# Refining a minibinder against a pyridoxamine 5'-phosphate oxidase-related protein

The target was a pyridoxamine 5'-phosphate oxidase-related protein from the bacterial candidate phyla, and the starting design was an 82-residue minibinder. Every structure here was modeled, and every outcome is a prediction rather than a measurement.

Target sequence: MEPLTQEEIEILLKEQEDGVLGLSDREDPYCIPMGYQYIDKSIYLSFFQTGRKWSYLTKNKKVCFNVFRWDDDRSSWQSVIIDGVLEKVTYIDEIKKVIEANKIRFGLEDSYLEKKIQYYKNSMENEKALKIYKIIPSKTGGSKMKRALGTSPLWKNQK

Starting design: MSDDGSGRLSERELRQVEAEFAMLVRKIGPDVTEKEYIELLAVIFADVREIMGLDLSAPRKRALERFIAELSEEALEAFRRR

Predicted complex (target, then binder):
């Protein structure tokens, strides 16, 4: 297992669209899959403030986020883990960046951008509406691993 | 095409509404109860109506609301099959 370089970390985070958010309420761990945007070296998540994840986050904003990918031929995998704290995004210029990234990812029209910006402005004080969070990182690291030569599933070796 | 006075949404408009609804539903996540899911569908209904209903005439807003209600019913049915 080898560490990823910073360039390799940047490439993985820019190319993937989903990860796993790790949570703790200081008693139990929990994890949940979540789509993200990677903008200006920051991970952005959008979610409703409800469900099991929210019961954890109201107790503890410390998180870890894992982005993982197999190479196309499945000869190796790459993994990035970001430790940090979640912070709600309330600055409209930062929200606009997330909306623009979503527009590009999903191939949406320019009129979408203006409608979504107005929606976020109108819903800032509505705690039931969709919210944008970012991870303020304390540590970022990555690993890569090739499948070892001659390695096979245990069931193949047992015959 | 052009407004024919019927208050119907165009095919392009319906696709945009469906896309926005689907994107918000995807953000609910797998970690909610059915009661929470139903409550969030109501929030999403209001949000999609606001986002897509800007500048629509009253008949077209009613058509929008009917379409969102259909999408919500489908989403709830799909949730219950999980």
């Amino acid at each position: 297992m080898e560490p990823l370089t910073q360039e390799e970390i940047e490439i993985l985070l820019k190319e993937q669209e989903d990860g796993v958010l790790g949570l703790s309420d200081r008693e139990d761990p929990y994890c949940i899959p979540m789509g993200y945007q990677y903008i200006d070296k920051s991970i952005y998540l959008s979610f409703f403030q409800t469900g099991r994840k929210w019961s954890y986050l109201t107790k503890n904003k410390k998180v870890c986020f894992n982005v993982f990918r197999w190479d196309d031929d499945r000869s190796s995998w790459q993994s990035v883990i970001i430790d940090g704290v979640l912070e709600k995004v309330t600055y409209i210029d930062e929200i606009k960046k997330v909306i623009e990234a979503n527009k590009i990812r999903f191939g949406l029209e320019d009129s979408y951008l203006e409608k979504k910006i107005q929606y976020y402005k109108n819903s800032m004080e509505n705690e039931k509406a969709l919210k944008i969070y970012k991870i303020i990182p304390s540590k970022t690291g990555g690993s890569k691993m090739k499948r070892a030569l001659g390695t096979s599933p245990l069931w193949k070796n047992q015959k | 095409m052009s407004d024919d006075g019927s208050g119907r949404l165009s095919e392009r408009e319906l696709r945009q509404v469906e896309a926005e609804f689907a994107m918000l539903v995807r953000k609910i996540g797998p970690d909610v109860t059915e009661k929470e899911y139903i409550e969030l569908l109501a929030v999403i209904f209001a949000d999609v109506r606001e986002i897509m209903g800007l500048d629509l005439s009253a008949p077209r807003k009613r058509a929008l609301e009917r379409f969102i209600a259909e999408l919500s019913e489908e989403a709830l049915e799909a949730f219950r099959r999980r």

The binder met the target with two helices and the loop between them. Helix 1 ran from target E109 past F106 to F48, while helix 2 lay against target F48, Y119 and K128. The loop reached target I32 and the stretch from G51 to K53. Each variant was made from the best design so far, called the parent.

## 1. I44->S

Binder I44, in helix 2, rested against target F48. The I44->S variant was predicted to bind about as well as the parent and was not kept.

Serine only grazed the ring, and binder V43 left target K128, while binder R12 and Q16 gained contacts along the target's G107 to E109 loop. Either the isoleucine contributed little or those gains offset its loss.

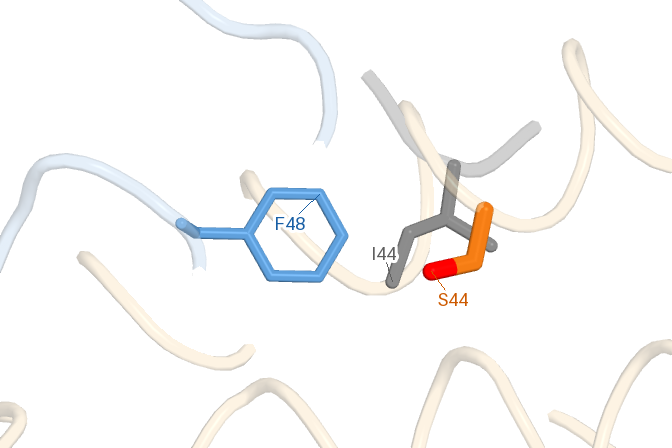
I44->S beside target F48, with the old side chain in gray, the new one in orange and the target in blue. Each close-up shows one of several predicted models, with close polar atoms joined by dashes; only those that persist from model to model count as bonds in the text.

## 2. E13->D

Binder E13, in helix 1, had no lasting contact with the target. For E13->D, the model expected binding to rise, and this variant became the parent.

Aspartate just brushed target Y112. Binder R12 settled against target E109, and binder Q16 gained contact with target L108 and a hydrogen bond to the G107 backbone, although binder L24 left target L130. The shorter acid may have helped seat the helix, but the same R12 and Q16 gains had accompanied I44->S without benefit, so they are an incomplete explanation.

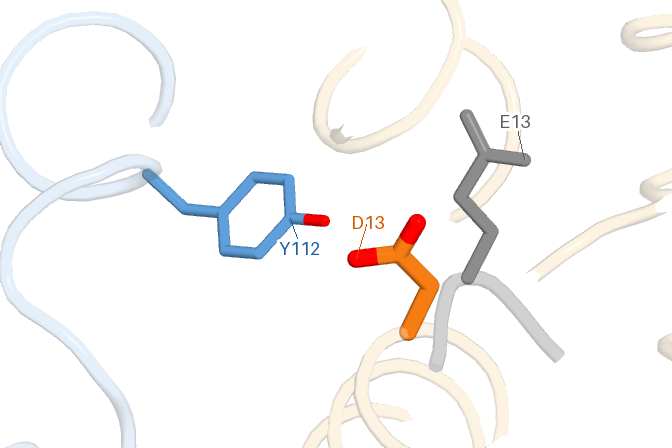
E13->D beside target Y112.

## 3. E20->I

Binder E20, in helix 1, touched target L108 and formed a salt bridge with target K116. E20->I was likely a wash for predicted binding, and the parent stayed.

Isoleucine lay against target L108 and Y112, while binder D47 took up a salt bridge with target K116. New hydrophobic contact and a substitute charge partner may have balanced the loss.

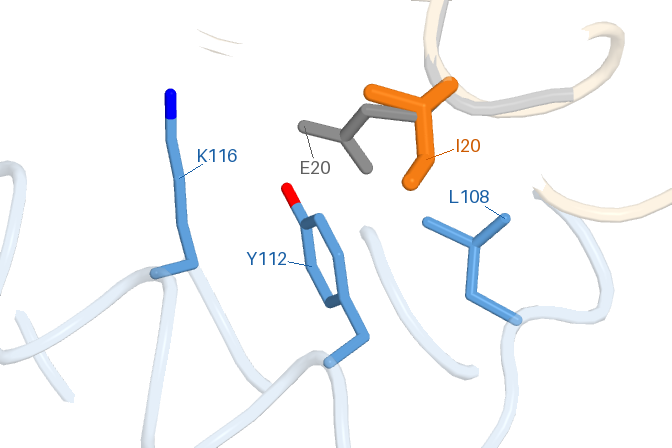
E20->I with target L108, Y112 and K116.

## 4. I28->L

Binder I28, near the end of helix 1, leaned on target F48. The I28->L variant showed greatly reduced binding in the model and was discarded.

Leucine still touched that ring, but binder M23 lost target N102 and binder D55 lost its salt bridge to target K115. The two side chains are the same size and branch at different carbons, so the fit here probably depends on exact shape.

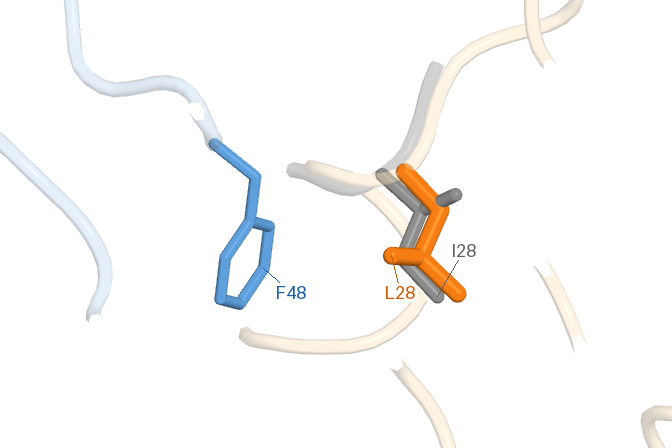
I28->L beside target F48.

## 5. E20->K

This change reversed the charge of binder E20, the neighbor of target L108 and K116. With E20->K in place, the binder was predicted to match the parent, which was retained.

Lysine kept the contact with target L108 and gave up the salt bridge. Together with E20->I, this suggested that position 20 did not need a negative charge.

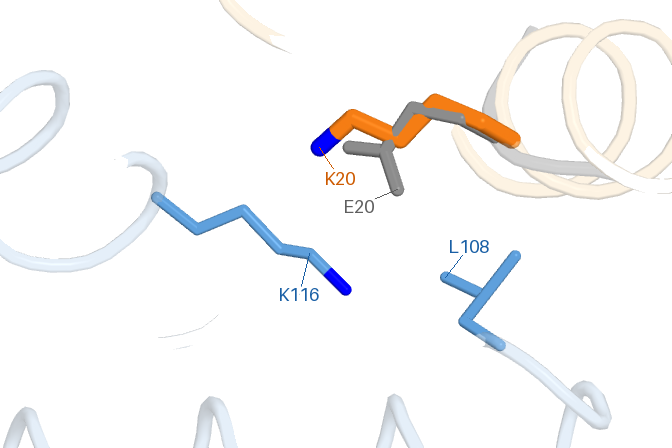
E20->K with target L108 and K116.

## 6. A19->E

Binder A19, in helix 1, lightly touched target F106 and L108. The A19->E variant was predicted to bind worse and was dropped.

Glutamate found no stable partner, and the salt bridge from binder D55 to target K115 disappeared. A charged group was probably a poor match for the two hydrophobic residues nearby.

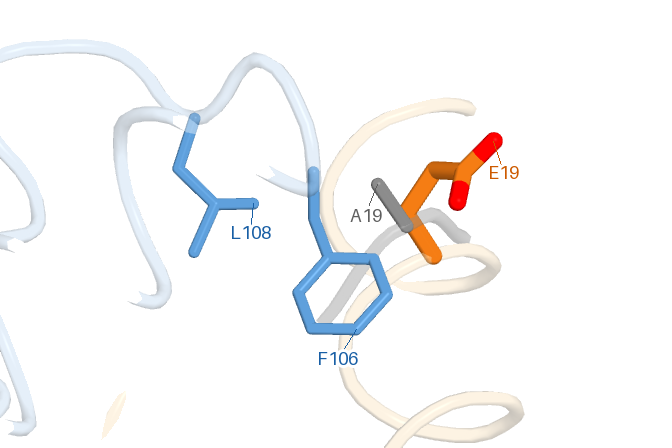
A19->E with target F106 and L108.

## 7. Q16->R

Binder Q16, in helix 1, hydrogen-bonded to the backbone of target G107 and E109 and touched target L108, E109 and Y112. For Q16->R, the model expected binding to hold, and glutamine stayed.

Arginine formed a salt bridge with target E109 and a hydrogen bond to target Y112, but lost the backbone bonds. One set of polar interactions seems to have replaced another of similar worth.

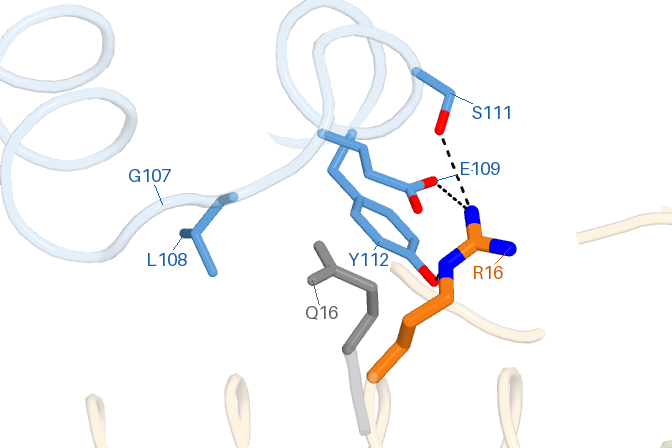
Q16->R with target G107, L108, E109 and Y112.

## 8. D31->V

Binder D31, in the connecting loop, nestled against target I32, G51 and K53. It hydrogen-bonded to the backbone of target R52 and K53 and formed a salt bridge with that lysine. D31->V was likely a major setback for binding, according to the model, and was rejected.

Valine lost all these contacts and only skimmed target Y30. Farther away, binder Q16 lost its bonds to the target backbone. Aspartate is well suited to capping the exposed amide groups at the start of a helix, where target R52 and K53 sit. Valine's inability to do this, or to pair with lysine, probably explains the fall.

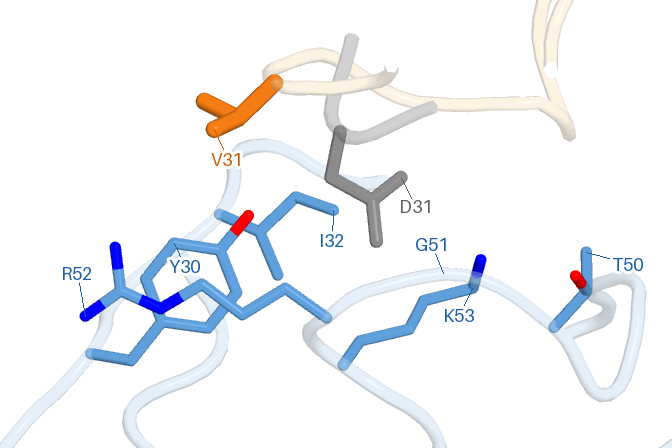
D31->V with target Y30, I32, G51, R52 and K53.

## 9. E36->D

Binder E36, in helix 2, made only glancing contact with target T50 and G51. The E36->D variant showed essentially unchanged predicted binding and was not carried forward.

Aspartate gained a hydrogen bond to target T50. Such a bond may add little when both partners could otherwise bond to water.

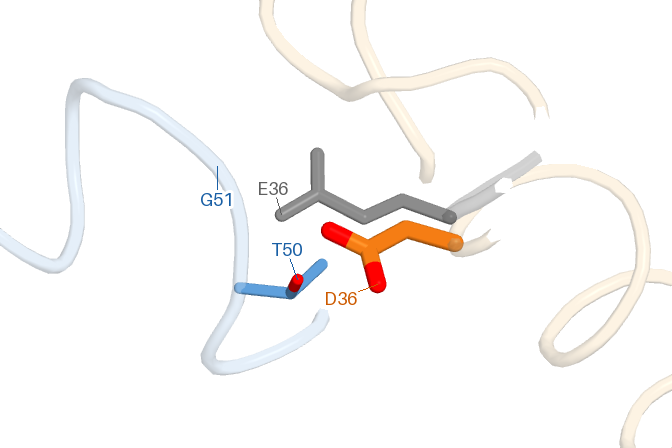
E36->D with target T50 and G51.

## 10. P30->K and D31->F

In the binder's loop, P30 rested on target I32 and P33, while D31 held its polar network with target R52 and K53. With P30->K and D31->F in place, the binder was predicted to fall far short of the parent, and neither change was kept.

Lysine made no persistent contact, phenylalanine lay against target Y30, and the whole binder shifted. The two effects cannot be separated, although the result agreed with D31->V in suggesting that the aspartate's network mattered.

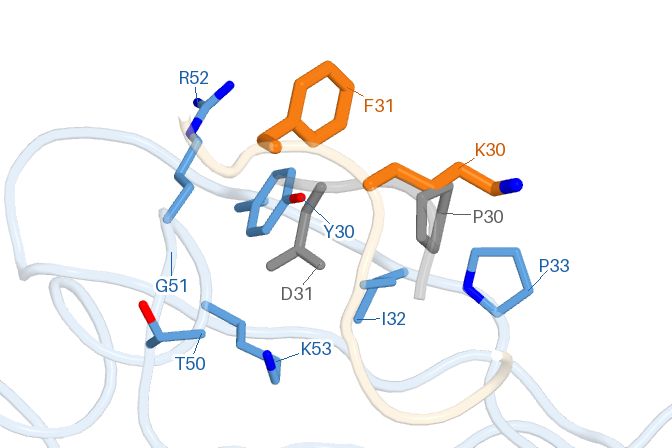
P30->K and D31->F with target Y30, I32, P33, R52 and K53.

## 11. L54->W

Binder L54, in the loop after helix 2, touched target K115. The L54->W variant was predicted to bind about the same, so leucine remained.

Tryptophan touched the same lysine and gained no other partner. Its extra surface apparently went unused.

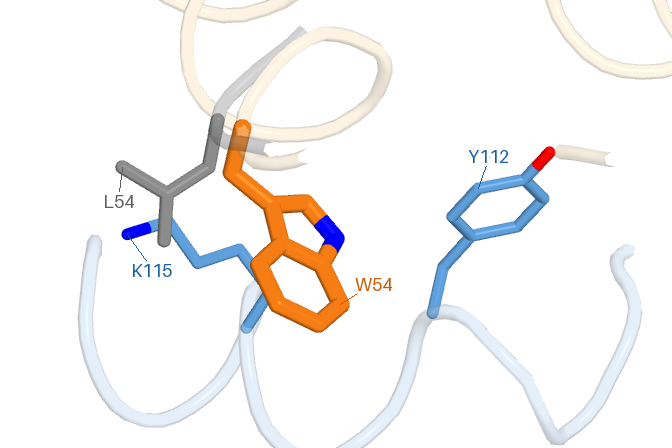
L54->W with target Y112 and K115.

## 12. K27->R

Binder K27, in helix 1, lay against target S46, F48 and L130. For K27->R, the model expected binding to hold steady, and the parent stood.

Arginine kept those contacts, reached target F106 and hydrogen-bonded to target N102, while binder E50 lost its packing against target Y119. The additions may have been offset by the cost of holding a bulky charged group in largely hydrophobic surroundings.

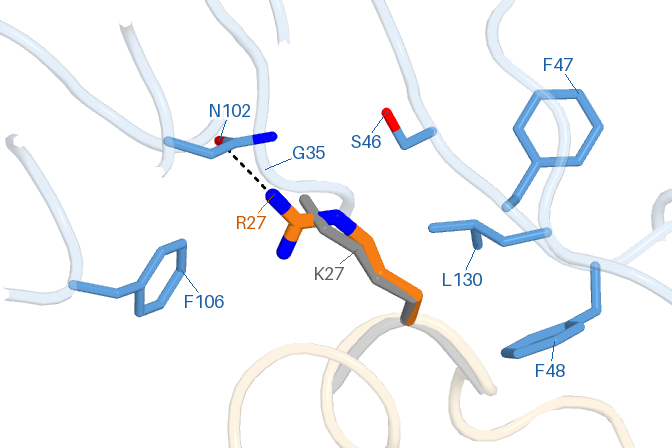
K27->R with target S46, F48, N102, F106 and L130.

## 13. I44->Y

This change put an aromatic ring at binder I44, which sat against target F48. I44->Y was predicted to be a severe setback and was discarded.

Tyrosine made only faint contact with target F48 and K116. Binder K27 lost target F48 as binder L24 gained it, and binder V43 left target K128. Since serine had been tolerated, excess bulk disturbing the neighbors is a likelier cause than the missing isoleucine contact.

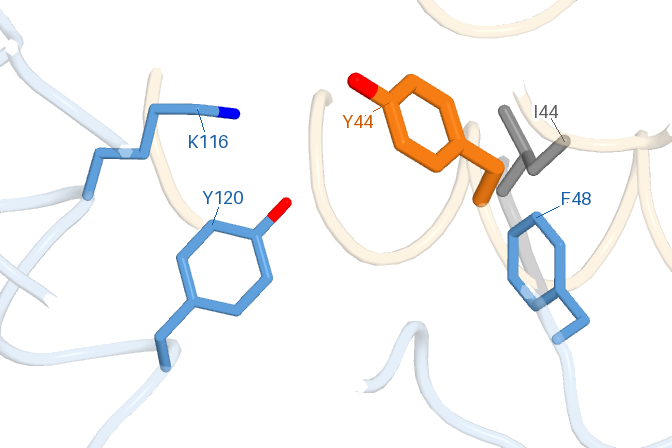
I44->Y with target F48, K116 and Y120.

## 14. K27->E and I44->M

Binder K27 and I44 both touched target F48, and the lysine also met target S46 and L130. The variant with K27->E and I44->M showed reduced binding in the model and was set aside.

Glutamate kept target S46 and L130 but lost F48, which methionine scarcely reached. Poorer coverage of that ring, or an acid beside hydrophobic residues, may have been responsible, but neither change can be blamed alone.

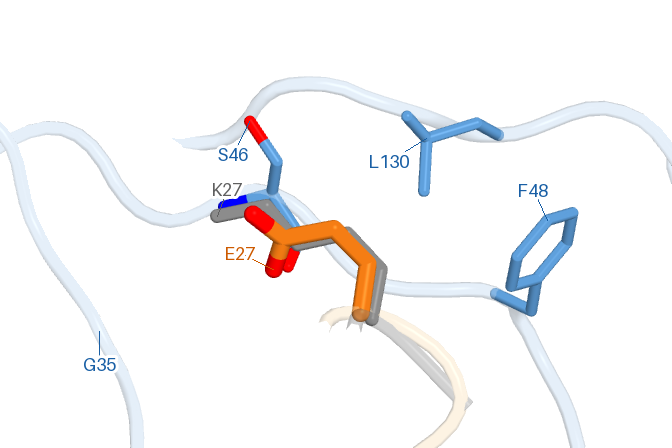
K27->E with target G35, S46, F48 and L130.

## 15. K27->A

This change trimmed binder K27, which spanned target S46, F48 and L130, to a methyl side chain. The K27->A variant was predicted to bind better and became the parent, with D13 carried along.

Alanine kept only target F48, and binder A19 moved into firmer contact with target L108. Removing a long, charged side chain probably spared the cost of stripping water from it and may have let the helix sit more snugly. Arginine had made more contacts here to no advantage.

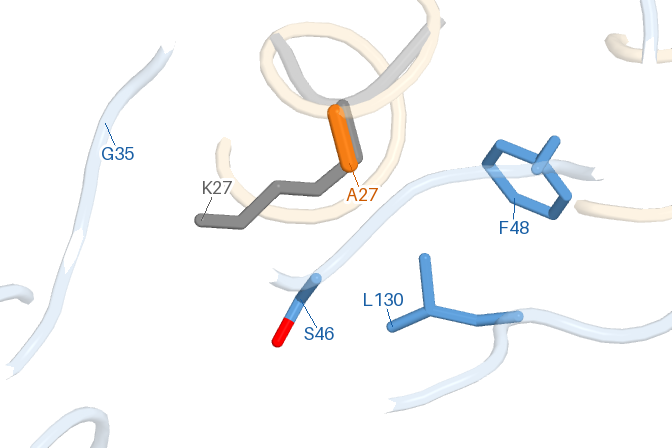
K27->A with target G35, S46, F48 and L130.

## 16. E20->H and I51->V

Binder E20 formed its salt bridge with target K116, while binder I51, in helix 2, touched target K116 and Y119. With E20->H and I51->V in place, the binder was predicted to outperform the parent, and both changes were kept.

Histidine lay against target Y112 and hydrogen-bonded to target K116, which also gained a salt bridge from binder D47. Valine, though smaller, touched target Y112, K115, K116 and Y119. Some contacts were lost, including the bridge from binder D55 to target K115. The pair may have fitted this target helix more closely, but neither change was tested alone.

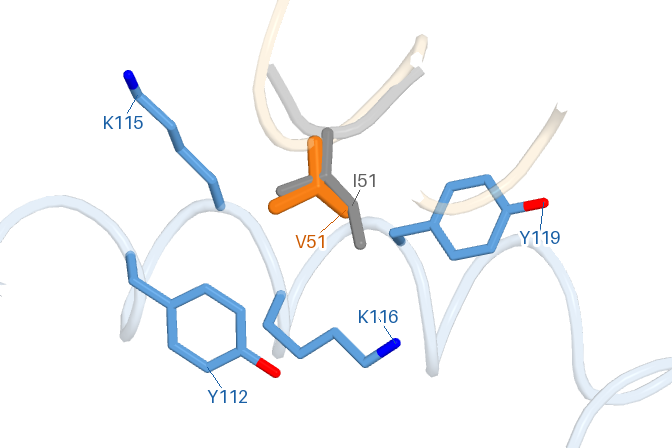
I51->V with target Y112, K115, K116 and Y119.

## The resulting design

The best design carried E13->D, E20->H, K27->A and I51->V. It was predicted to bind far better than the start, and its interface was modeled with confidence.

Final sequence: MSDDGSGRLSERDLRQVEAHFAMLVRAIGPDVTEKEYIELLAVIFADVREVMGLDLSAPRKRALERFIAELSEEALEAFRRR

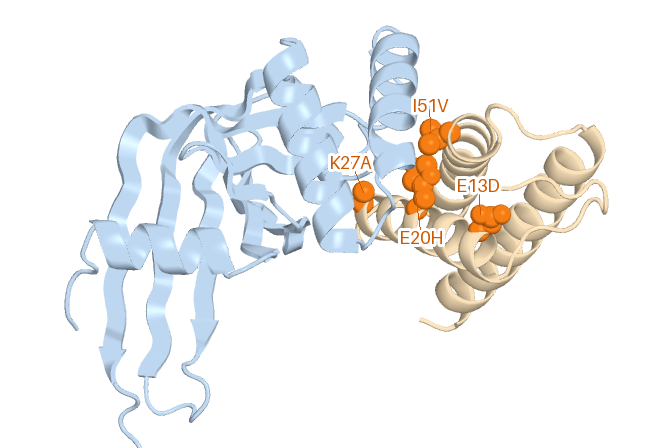
The whole final complex, with the target in pale blue, the binder in pale orange and the side chains that differ from the start as orange spheres.

## What this target wants from a binder

The predictions favored aspartate at binder position 31, bonded to target R52 and K53, with the neighboring proline resting on target I32 and P33. Both variants that made position 31 hydrophobic fared much worse.

Around target F48, they favored a compact hydrophobic set of binder residues: A27, I28, L40 and I44. Alanine did better than lysine at 27, and even leucine was a poor substitute at 28. Position 44 tolerated serine but not tyrosine.

Along the target helix from Y112 to Y119, the favored binder paired H20 with V51, while its D47 met target K116. Near the target's F106 to E109 stretch, the predictions preferred aspartate to glutamate at binder position 13, accepted glutamine or arginine at 16, and preferred alanine to glutamate at 19.

Overall, the predictions argued against removing the loop aspartate, crowding target F48, or adding an acid beside target F106 and L108.